Q: A leucine on one helix of this target, a bacterial DUF2237 domain-containing protein, sits among the aromatic rings of an antibody Fv. What else holds the pair together?

The target is: MNKESQKNNEHLNVLGQKLEVCSCKPLTGWFRDGYCKYDSNDGGNHSICCIMDDNFLKYSKSQGNDLITPMPMYSFPGLKDGDHWCICLDRWRQALLDGLAPMVILEATNIKVLESVSLEKLKEYQFNKK

The starting Fv is: VH: QVQLQQSGPRLVRPSQTLSLTCAISGDSINTSGAWWSWIRQSPSRGLEWLGRTHYRLKWINEYAVSVKSRITVNPDTSRNQFTLQLNSVTPEDTALYYCARRDVSSSENYFDYWGQGTLVTVSS VL: QSALTQPASVSGSPGQSITISCTGTSSDVGRYNYVTWYQQHPDKAPKVLLYYVNKRPSGVSSRFSGSKSGNTASLTISGLQAEDQADYHCSSFASNDELVFGGGTKLTVL

The predicted pose of the binder on its target:
Amino acid sequence: MNKESQKNNEHLNVLGQKLEVCSCKPLTGWFRDGYCKYDSNDGGNHSICCIMDDNFLKYSKSQGNDLITPMPMYSFPGLKDGDHWCICLDRWRQALLDGLAPMVILEATNIKVLESVSLEKLKEYQFNKK
Amino acid sequence: QVQLQQSGPRLVRPSQTLSLTCAISGDSINTSGAWWSWIRQSPSRGLEWLGRTHYRLKWINEYAVSVKSRITVNPDTSRNQFTLQLNSVTPEDTALYYCARRDVSSSENYFDYWGQGTLVTVSS
Amino acid sequence: QSALTQPASVSGSPGQSITISCTGTSSDVGRYNYVTWYQQHPDKAPKVLLYYVNKRPSGVSSRFSGSKSGNTASLTISGLQAEDQADYHCSSFASNDELVFGGGTKLTVL
Repeated sequence: MNKESQKNNEHLNVLGQKLEVCSCKPLTGWFRDGYCKYDSNDGGNHSICCIMDDNFLKYSKSQGNDLITPMPMYSFPGLKDGDHWCICLDRWRQALLDGLAPMVILEATNIKVLESVSLEKLKEYQFNKK
Repeated sequence: QVQLQQSGPRLVRPSQTLSLTCAISGDSINTSGAWWSWIRQSPSRGLEWLGRTHYRLKWINEYAVSVKSRITVNPDTSRNQFTLQLNSVTPEDTALYYCARRDVSSSENYFDYWGQGTLVTVSS
Repeated sequence: QSALTQPASVSGSPGQSITISCTGTSSDVGRYNYVTWYQQHPDKAPKVLLYYVNKRPSGVSSRFSGSKSGNTASLTISGLQAEDQADYHCSSFASNDELVFGGGTKLTVL
């Protein structure tokens, strides 16, 4: 429940609501604070919160984006099936075209994603627990 | 050896619903990691992708914009098949209809298995 | 209507090389490397020849090769044989990330 953002700096999700936590275990986000926050210095645009699965992880590694191997220098723990993670938007879009896009958590996905991917498309990949 | 066997009517009247079925053998519709698509072919428009269904934690459907308001693709896991429903057909929907699989469990991105094709005539 | 432009027909003699073009825009062929080529004999479903512009699936002859420059992809068939007489279709993703096909090219082997 640590809220570091000020009201003027609060981030929104793709539903126009307050951005929710993506994952604290593993600890995700460009800032490693559990949130898929947008930052213009984040060249990879890690704004989309996804549920990892083995097929996507294997695919992404084969495409030069190894999400499985830990990299402590970057505070990257390595991911496994079921983990939630803020992934690079262009890597999600690549996977979409190859048919392996992982499911998306809309409430934890930054509104900036809508500049590249429609909300209608994201909803097709939403895991709906309602 | 994957096989796709199509069935359904060959003549449909305008304003009715076109319904086709694609039965799958040699693969499972919900565990294969593949896209299950409908593609049609006509002399005037060539090949047209219409839509697909696939399973990733849930069934995900995607439809071509040109038919999105009229199309439904439904999986049937108990019969290991998927169906096409295209509502409110017109003579412009006359075409050779194919079902096809695109293998998404590898990095290859093409339709590797096709049904035999069903020529559907929509006559006024 | 087809989003990608192919010549309606091409012909060649056995042993020659021929090239079939597939022209799109900067929003499809020019944007993505997802160009796929299919061969279709009369009364048969399409069969893949190339994917990702220039990759051949297992079992496809090395006589088939592909390239892309700008908004135009090309299929080249070298050492033309009678059984190459067929229709040829290209595909790509379009600007809305939707799969689209070219209009098709009829190849006649003289």

A: Every structure and outcome here is a prediction, with nothing measured. Numbering runs sequentially along each chain. That leucine is target Leu97, which the light chain covers along with its neighbor Asp98. The heavy chain meets target Asp53, the loop from Gly99 to Met103, and the helix carrying Lys121, Glu124 and Tyr125.

Q: The first round is heavy-chain Ile60→Asn/Ser106→Phe. What happens?

A: It is predicted to diminish binding sharply, and no reliable complex emerges. Ile60 rests against target Glu124 and Tyr125, while Ser106 has no stable partner. Polar asparagine may spoil that packing, or the added ring may not fit. The starting design remains the reference.

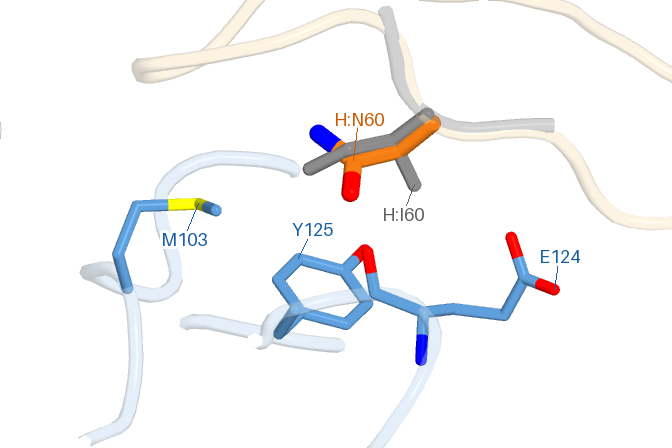
Heavy-chain Ile60→Asn is shown near target Met103, Glu124 and Tyr125, with the old side chain gray, the new orange and the target blue. In every panel, a dashed line is a polar contact in that particular model; the discussion ignores those that don't recur across predictions.

Q: What about heavy-chain His54→Leu/Arg56→Val/Ser106→Trp with light-chain Tyr34→Gln?

A: Predicted binding is greatly diminished, and the pose is uncertain. In CDR-H2, Arg56 forms a salt bridge with target Asp53 and hydrogen-bonds to the backbone of Leu100 and Ala101. Valine's side chain can do neither. Removing the Tyr34 ring from target Leu97 and Asp98 may add to the cost.

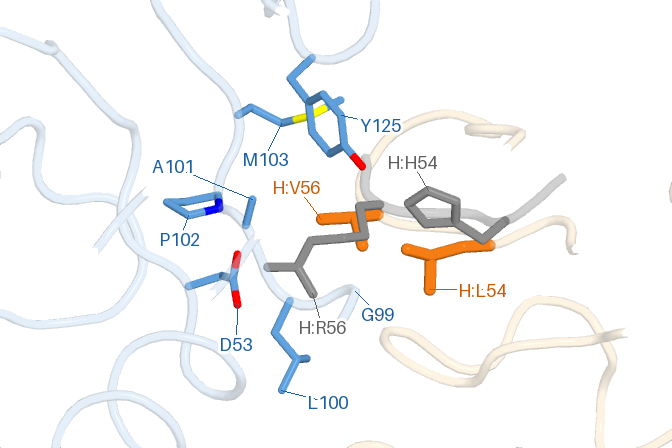
Heavy-chain Arg56→Val/His54→Leu appears with target Asp53, Leu100, Ala101 and Tyr125.

Q: And heavy-chain Ser32→Asp/His54→Leu with light-chain Phe93→Tyr?

A: These swaps are predicted to boost binding, giving a new reference. Tyr93 keeps the ring against target Leu97 and adds a hydrogen bond to its backbone. Asp32, unlike the serine, hydrogen-bonds to target Asn55, though near the like-charged Asp53. Leu54 only grazes the surface. Elsewhere, light-chain Asp97 gains a salt bridge to target Arg93. No single swap can take the credit.

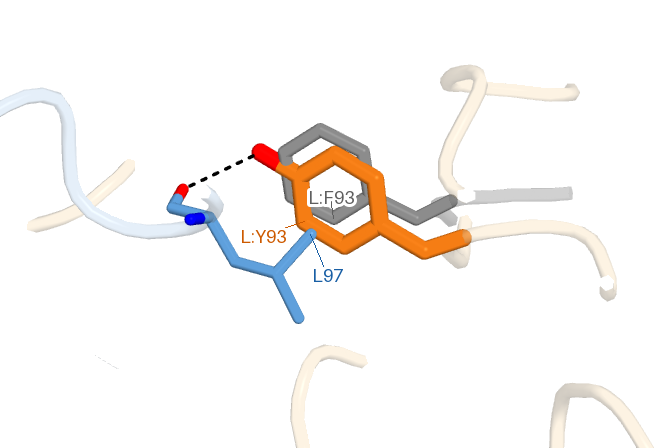
Light-chain Phe93→Tyr is drawn beside target Leu97.

Q: How does heavy-chain Arg56→Trp/Lys58→His/Val104→Asp fare?

A: It is expected to diminish binding severely, leaving no trustworthy pose. Tryptophan lacks the charge to pair with target Asp53, and histidine may not reach the target backbone around Glu124 as lysine does. Aspartate also puts a charge where valine touches target Leu100.

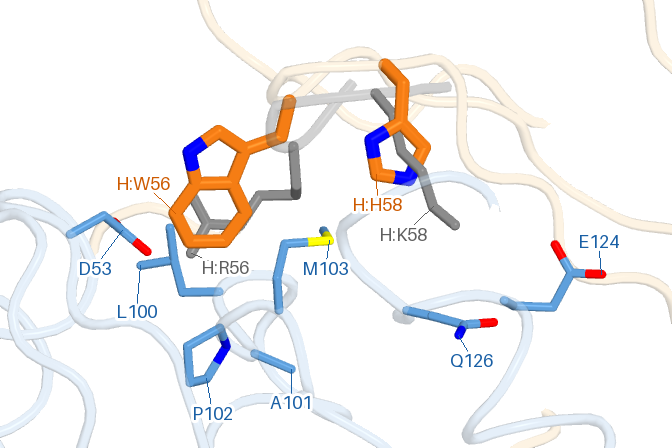
Heavy-chain Arg56→Trp/Lys58→His is shown with target Asp53, Met103, Glu124 and Gln126.

Q: What comes of heavy-chain Gly33→Tyr/Arg52→Trp with light-chain Arg31→Trp?

A: Modelled binding diminishes steeply, without a dependable structure. Gly33 skims target Gly99, Arg52 skims target Leu96 and Tyr125, and Arg31 lies near target Arg93. Such marginal contacts need not mean there is room for large rings, so crowding is one possibility.

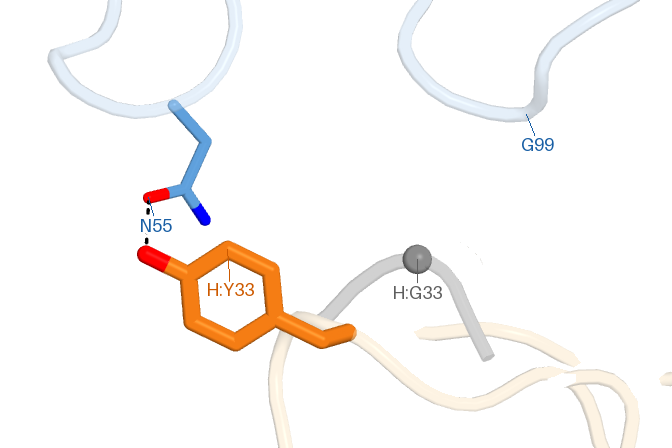
Heavy-chain Gly33→Tyr appears near target Asn55 and Gly99.

Q: And heavy-chain Trp35→Thr/Arg56→Trp with light-chain Tyr34→Arg/Tyr52→Arg?

A: This round is predicted to diminish binding greatly, with the complex unresolved. Arginines might seem suited to target Asp98, but both tyrosines already hydrogen-bond to it, and Tyr34 also covers target Leu97. The Trp35 ring over target Gly99 and the Arg56 charge go at the same time.

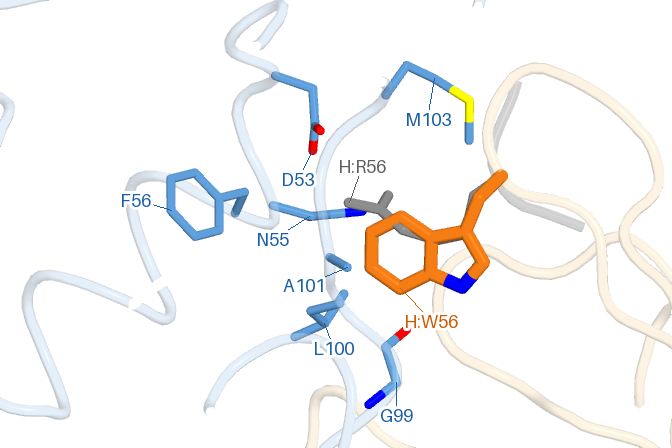
Heavy-chain Arg56→Trp is drawn among target Asp53, Asn55, Leu100 and Ala101.

Q: What about heavy-chain Leu57→Phe/Ser105→Thr with light-chain Arg31→Gly/Leu99→Val?

A: The prediction is a boost to binding, and all four carry forward. Phe57 offers target Met103 a broader face than leucine does, and Gly31 removes a positive charge near target Arg93. Either could help, despite a lost salt bridge between heavy-chain Lys68 and target Glu120. The other two positions make no lasting contact before or after.

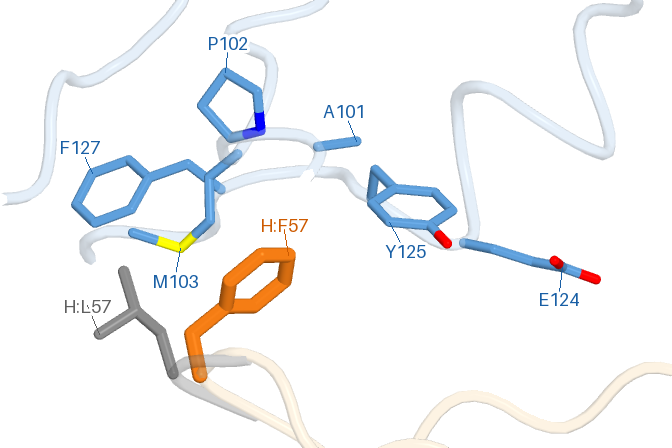
Heavy-chain Leu57→Phe is shown beside target Pro102, Met103 and Phe127.

Q: How about heavy-chain Leu54→Phe/Phe57→Pro/Lys58→Ala?

A: Binding is predicted to diminish drastically, and the Fv cannot be placed reliably. Alanine cannot reproduce lysine's hydrogen bonds to the backbone of target Lys123, Glu124 and Gln126. Proline may reshape CDR-H2, and Phe54 adds bulk near target Gly99.

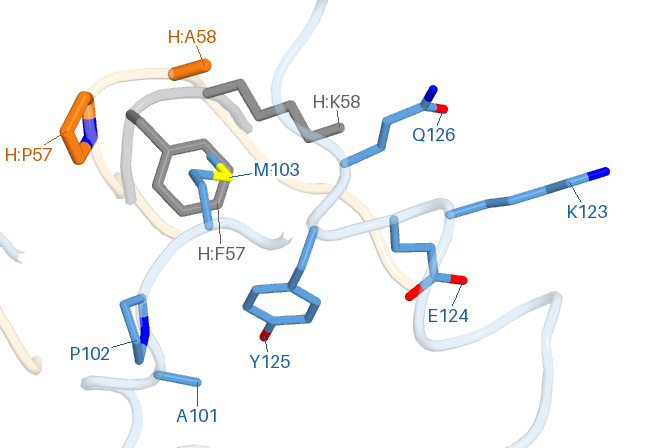
Heavy-chain Lys58→Ala/Phe57→Pro appears with target Met103, Lys123, Glu124 and Gln126.

Q: What does heavy-chain Trp35→Tyr/Lys58→Asn do?

A: It diminishes predicted binding. Tyr35 keeps the contact with target Gly99 and gains backbone hydrogen bonds there and at Leu96 and Leu97. The shorter Asn58, however, loses lysine's backbone bonds and merely brushes target Lys129. That loss may outweigh the gain.

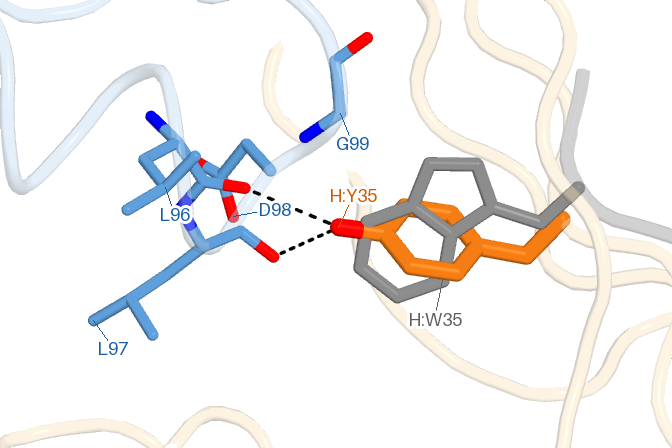
Heavy-chain Trp35→Tyr is drawn with target Leu96 through Gly99.

Q: And heavy-chain Arg56→Tyr/Arg102→Tyr with light-chain Tyr93→Trp?

A: Computed binding is heavily diminished, with no credible pose. The swaps remove positive charges near target Asp53 and Asp98, which probably suits this acidic surface poorly. Tryptophan may also be too large for the place Tyr93 occupies against target Leu97.

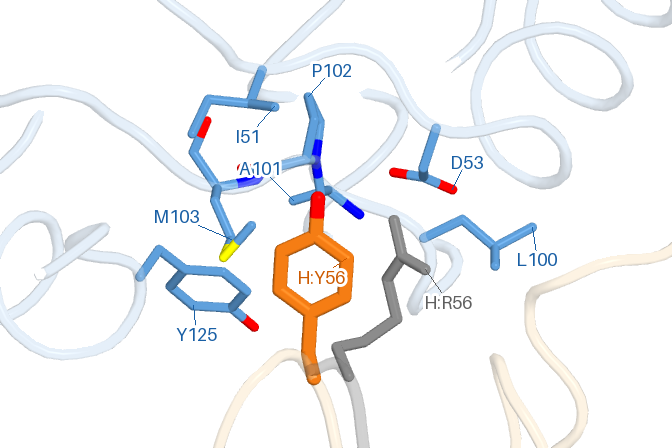
Heavy-chain Arg56→Tyr is shown near target Asp53, Leu100 and Ala101.

Q: What follows from heavy-chain Val104→Ile with light-chain Asp97→Asn?

A: The pair is predicted to diminish binding. Valine's faint contact with target Asp98 and Leu100 disappears, and Asn97 only grazes target Leu97, where aspartate sits snugly. Light-chain Tyr52 also loses its hydrogen bond to target Asp98, so even conservative swaps seem able to unsettle this patch.

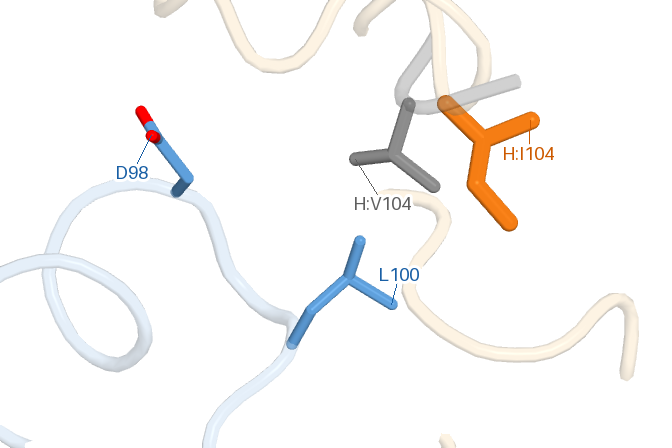
Heavy-chain Val104→Ile appears beside target Asp98 and Leu100.

Q: How does heavy-chain Phe111→Gly with light-chain Glu98→Gln fare?

A: It is predicted to boost binding and becomes the reference. Neither position has a stable target contact before or after, so the contacts do not explain the result.

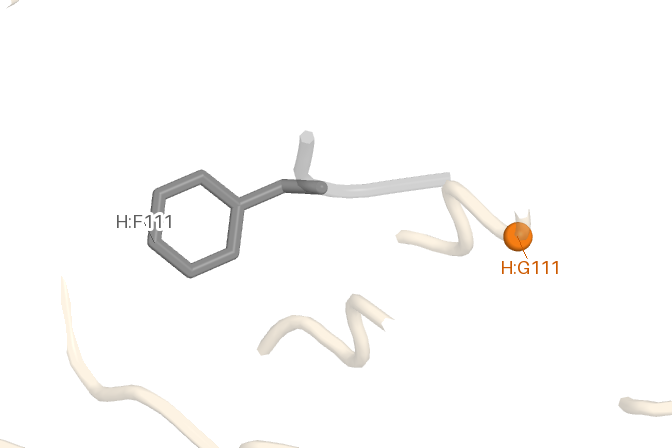
Heavy-chain Phe111→Gly is shown with no target residue close enough to draw.

Q: What about heavy-chain Arg56→Tyr/Phe57→Pro?

A: Expected binding diminishes sharply. Tyr56 hydrogen-bonds to target Asp53 and lies against Asn55, Leu100 and Ala101, but arginine's salt bridge and backbone bonds are gone. Pro57 keeps target Met103 while trading Pro102 for Tyr125. The new packing appears a poor substitute, though proline may share the blame.

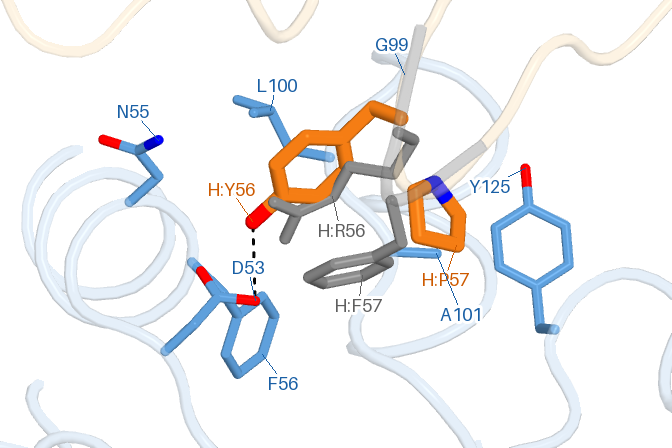
Heavy-chain Arg56→Tyr/Phe57→Pro is drawn with target Asp53, Asn55, Leu100 and Tyr125.

Q: And heavy-chain Arg56→Tyr/Phe57→Pro/Ser106→Asp with light-chain Tyr32→Leu?

A: Against the reference, this is also predicted to diminish binding, though less severely. Tyr56 behaves as before, and Asp106 finds no partner. At light-chain position 32, contact shifts from target Leu97 to Asp90 and Arg93, while light-chain Asn96 gains a hydrogen bond to that arginine. Together, the added swaps seem to offset part of the loss.

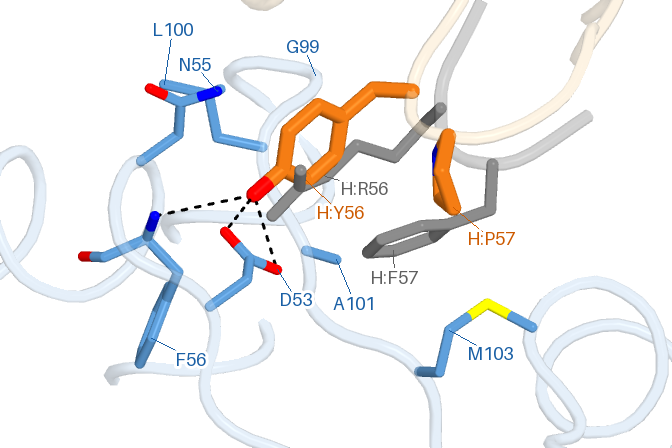
Heavy-chain Arg56→Tyr/Phe57→Pro appears near target Asp53, Leu100, Ala101 and Met103.

Q: What happens with heavy-chain Asp32→Glu/Arg56→His/Phe57→Tyr/Gly111→Thr?

A: The set greatly diminishes modelled binding. His56 keeps a backbone bond to target Ala101, and Tyr57 hydrogen-bonds to target Asp53, but neither restores the salt bridge. Glu32 loses the hydrogen bond to target Asn55, and Thr111 stays out of contact.

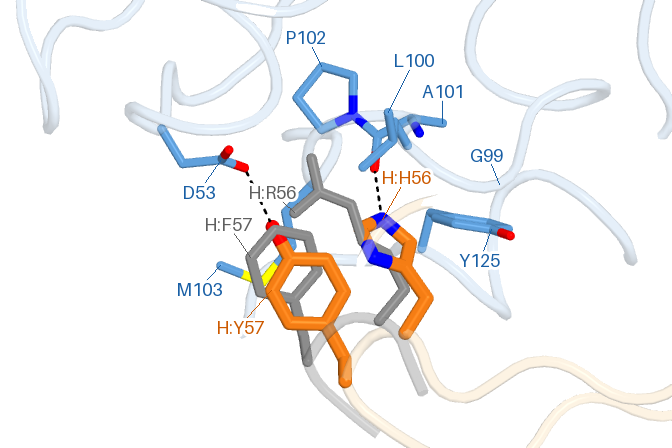
Heavy-chain Arg56→His/Phe57→Tyr is shown with target Asp53, Ala101 and Met103.

Q: And heavy-chain Asp32→Asn/Leu54→Tyr/Arg56→Trp/Phe57→Lys?

A: These are predicted to diminish binding severely, and no convincing complex results. Asparagine could still bond to target Asn55, but target Asp53 loses its charged partner. Tyrosine may crowd target Gly99, and lysine brings a charge to the nonpolar target Pro102 and Met103.

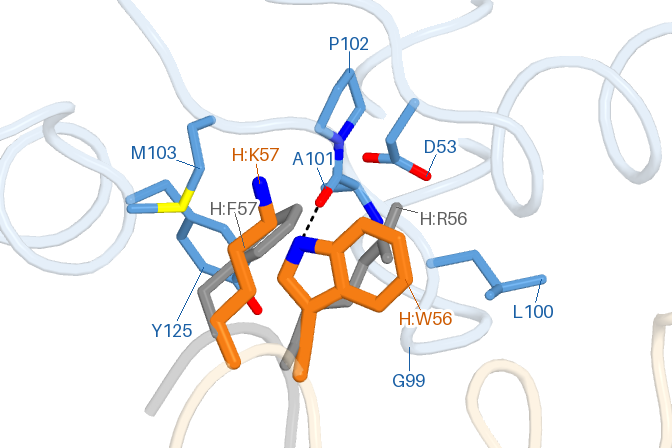
Heavy-chain Arg56→Trp/Phe57→Lys is drawn beside target Asp53, Pro102 and Met103.

Q: Which design is best overall?

A: The reference from round twelve, whose predicted binding is far better than the start's. It carries heavy-chain Ser32→Asp/His54→Leu/Leu57→Phe/Ser105→Thr/Phe111→Gly and light-chain Arg31→Gly/Phe93→Tyr/Glu98→Gln/Leu99→Val.

Its sequence is: VH: QVQLQQSGPRLVRPSQTLSLTCAISGDSINTDGAWWSWIRQSPSRGLEWLGRTLYRFKWINEYAVSVKSRITVNPDTSRNQFTLQLNSVTPEDTALYYCARRDVTSSENYGDYWGQGTLVTVSS VL: QSALTQPASVSGSPGQSITISCTGTSSDVGGYNYVTWYQQHPDKAPKVLLYYVNKRPSGVSSRFSGSKSGNTASLTISGLQAEDQADYHCSSYASNDQVVFGGGTKLTVL

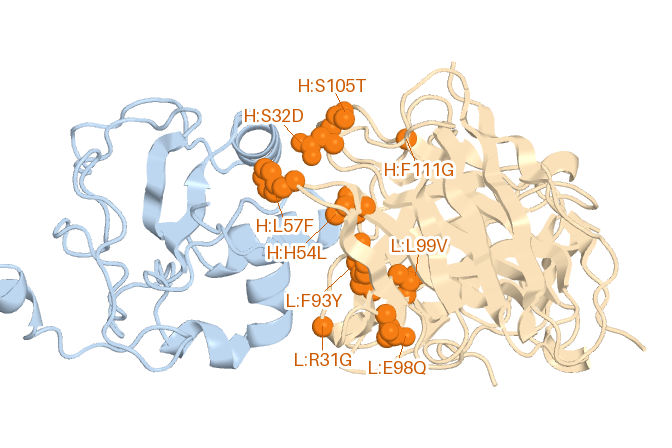
The whole final complex shows the target pale blue, the binder pale orange and side chains changed from the start as orange spheres.

Q: So what does this target want from a binder?

A: The predictions favor arginine at heavy-chain 56, pairing with target Asp53 while bonding to the backbone of Leu100 and Ala101. Every variant replacing it fares worse, although it is never swapped alone. Around it, they favor nonpolar heavy-chain side chains: Trp35 and Leu54 on target Gly99, Phe57 on target Pro102 and Met103, and Ile60 on target Tyr125. Heavy-chain Lys58 supplies a long donor to the target's Glu124 backbone, and heavy-chain Asp32 an acceptor for target Asn55.

On the light chain, they favor tyrosines at 32, 34, 52 and 93, which between them provide rings for target Leu97 and hydroxyls for target Asp98. Acidic heavy-chain Glu62 and light-chain Asp97 pair with target Lys121.

As far as grouped swaps can show, the things to avoid are shortening heavy-chain Lys58, putting proline in CDR-H2, adding bulky rings at marginal contacts, placing positive charge beside target Arg93, and replacing the tyrosines around target Leu97 and Asp98.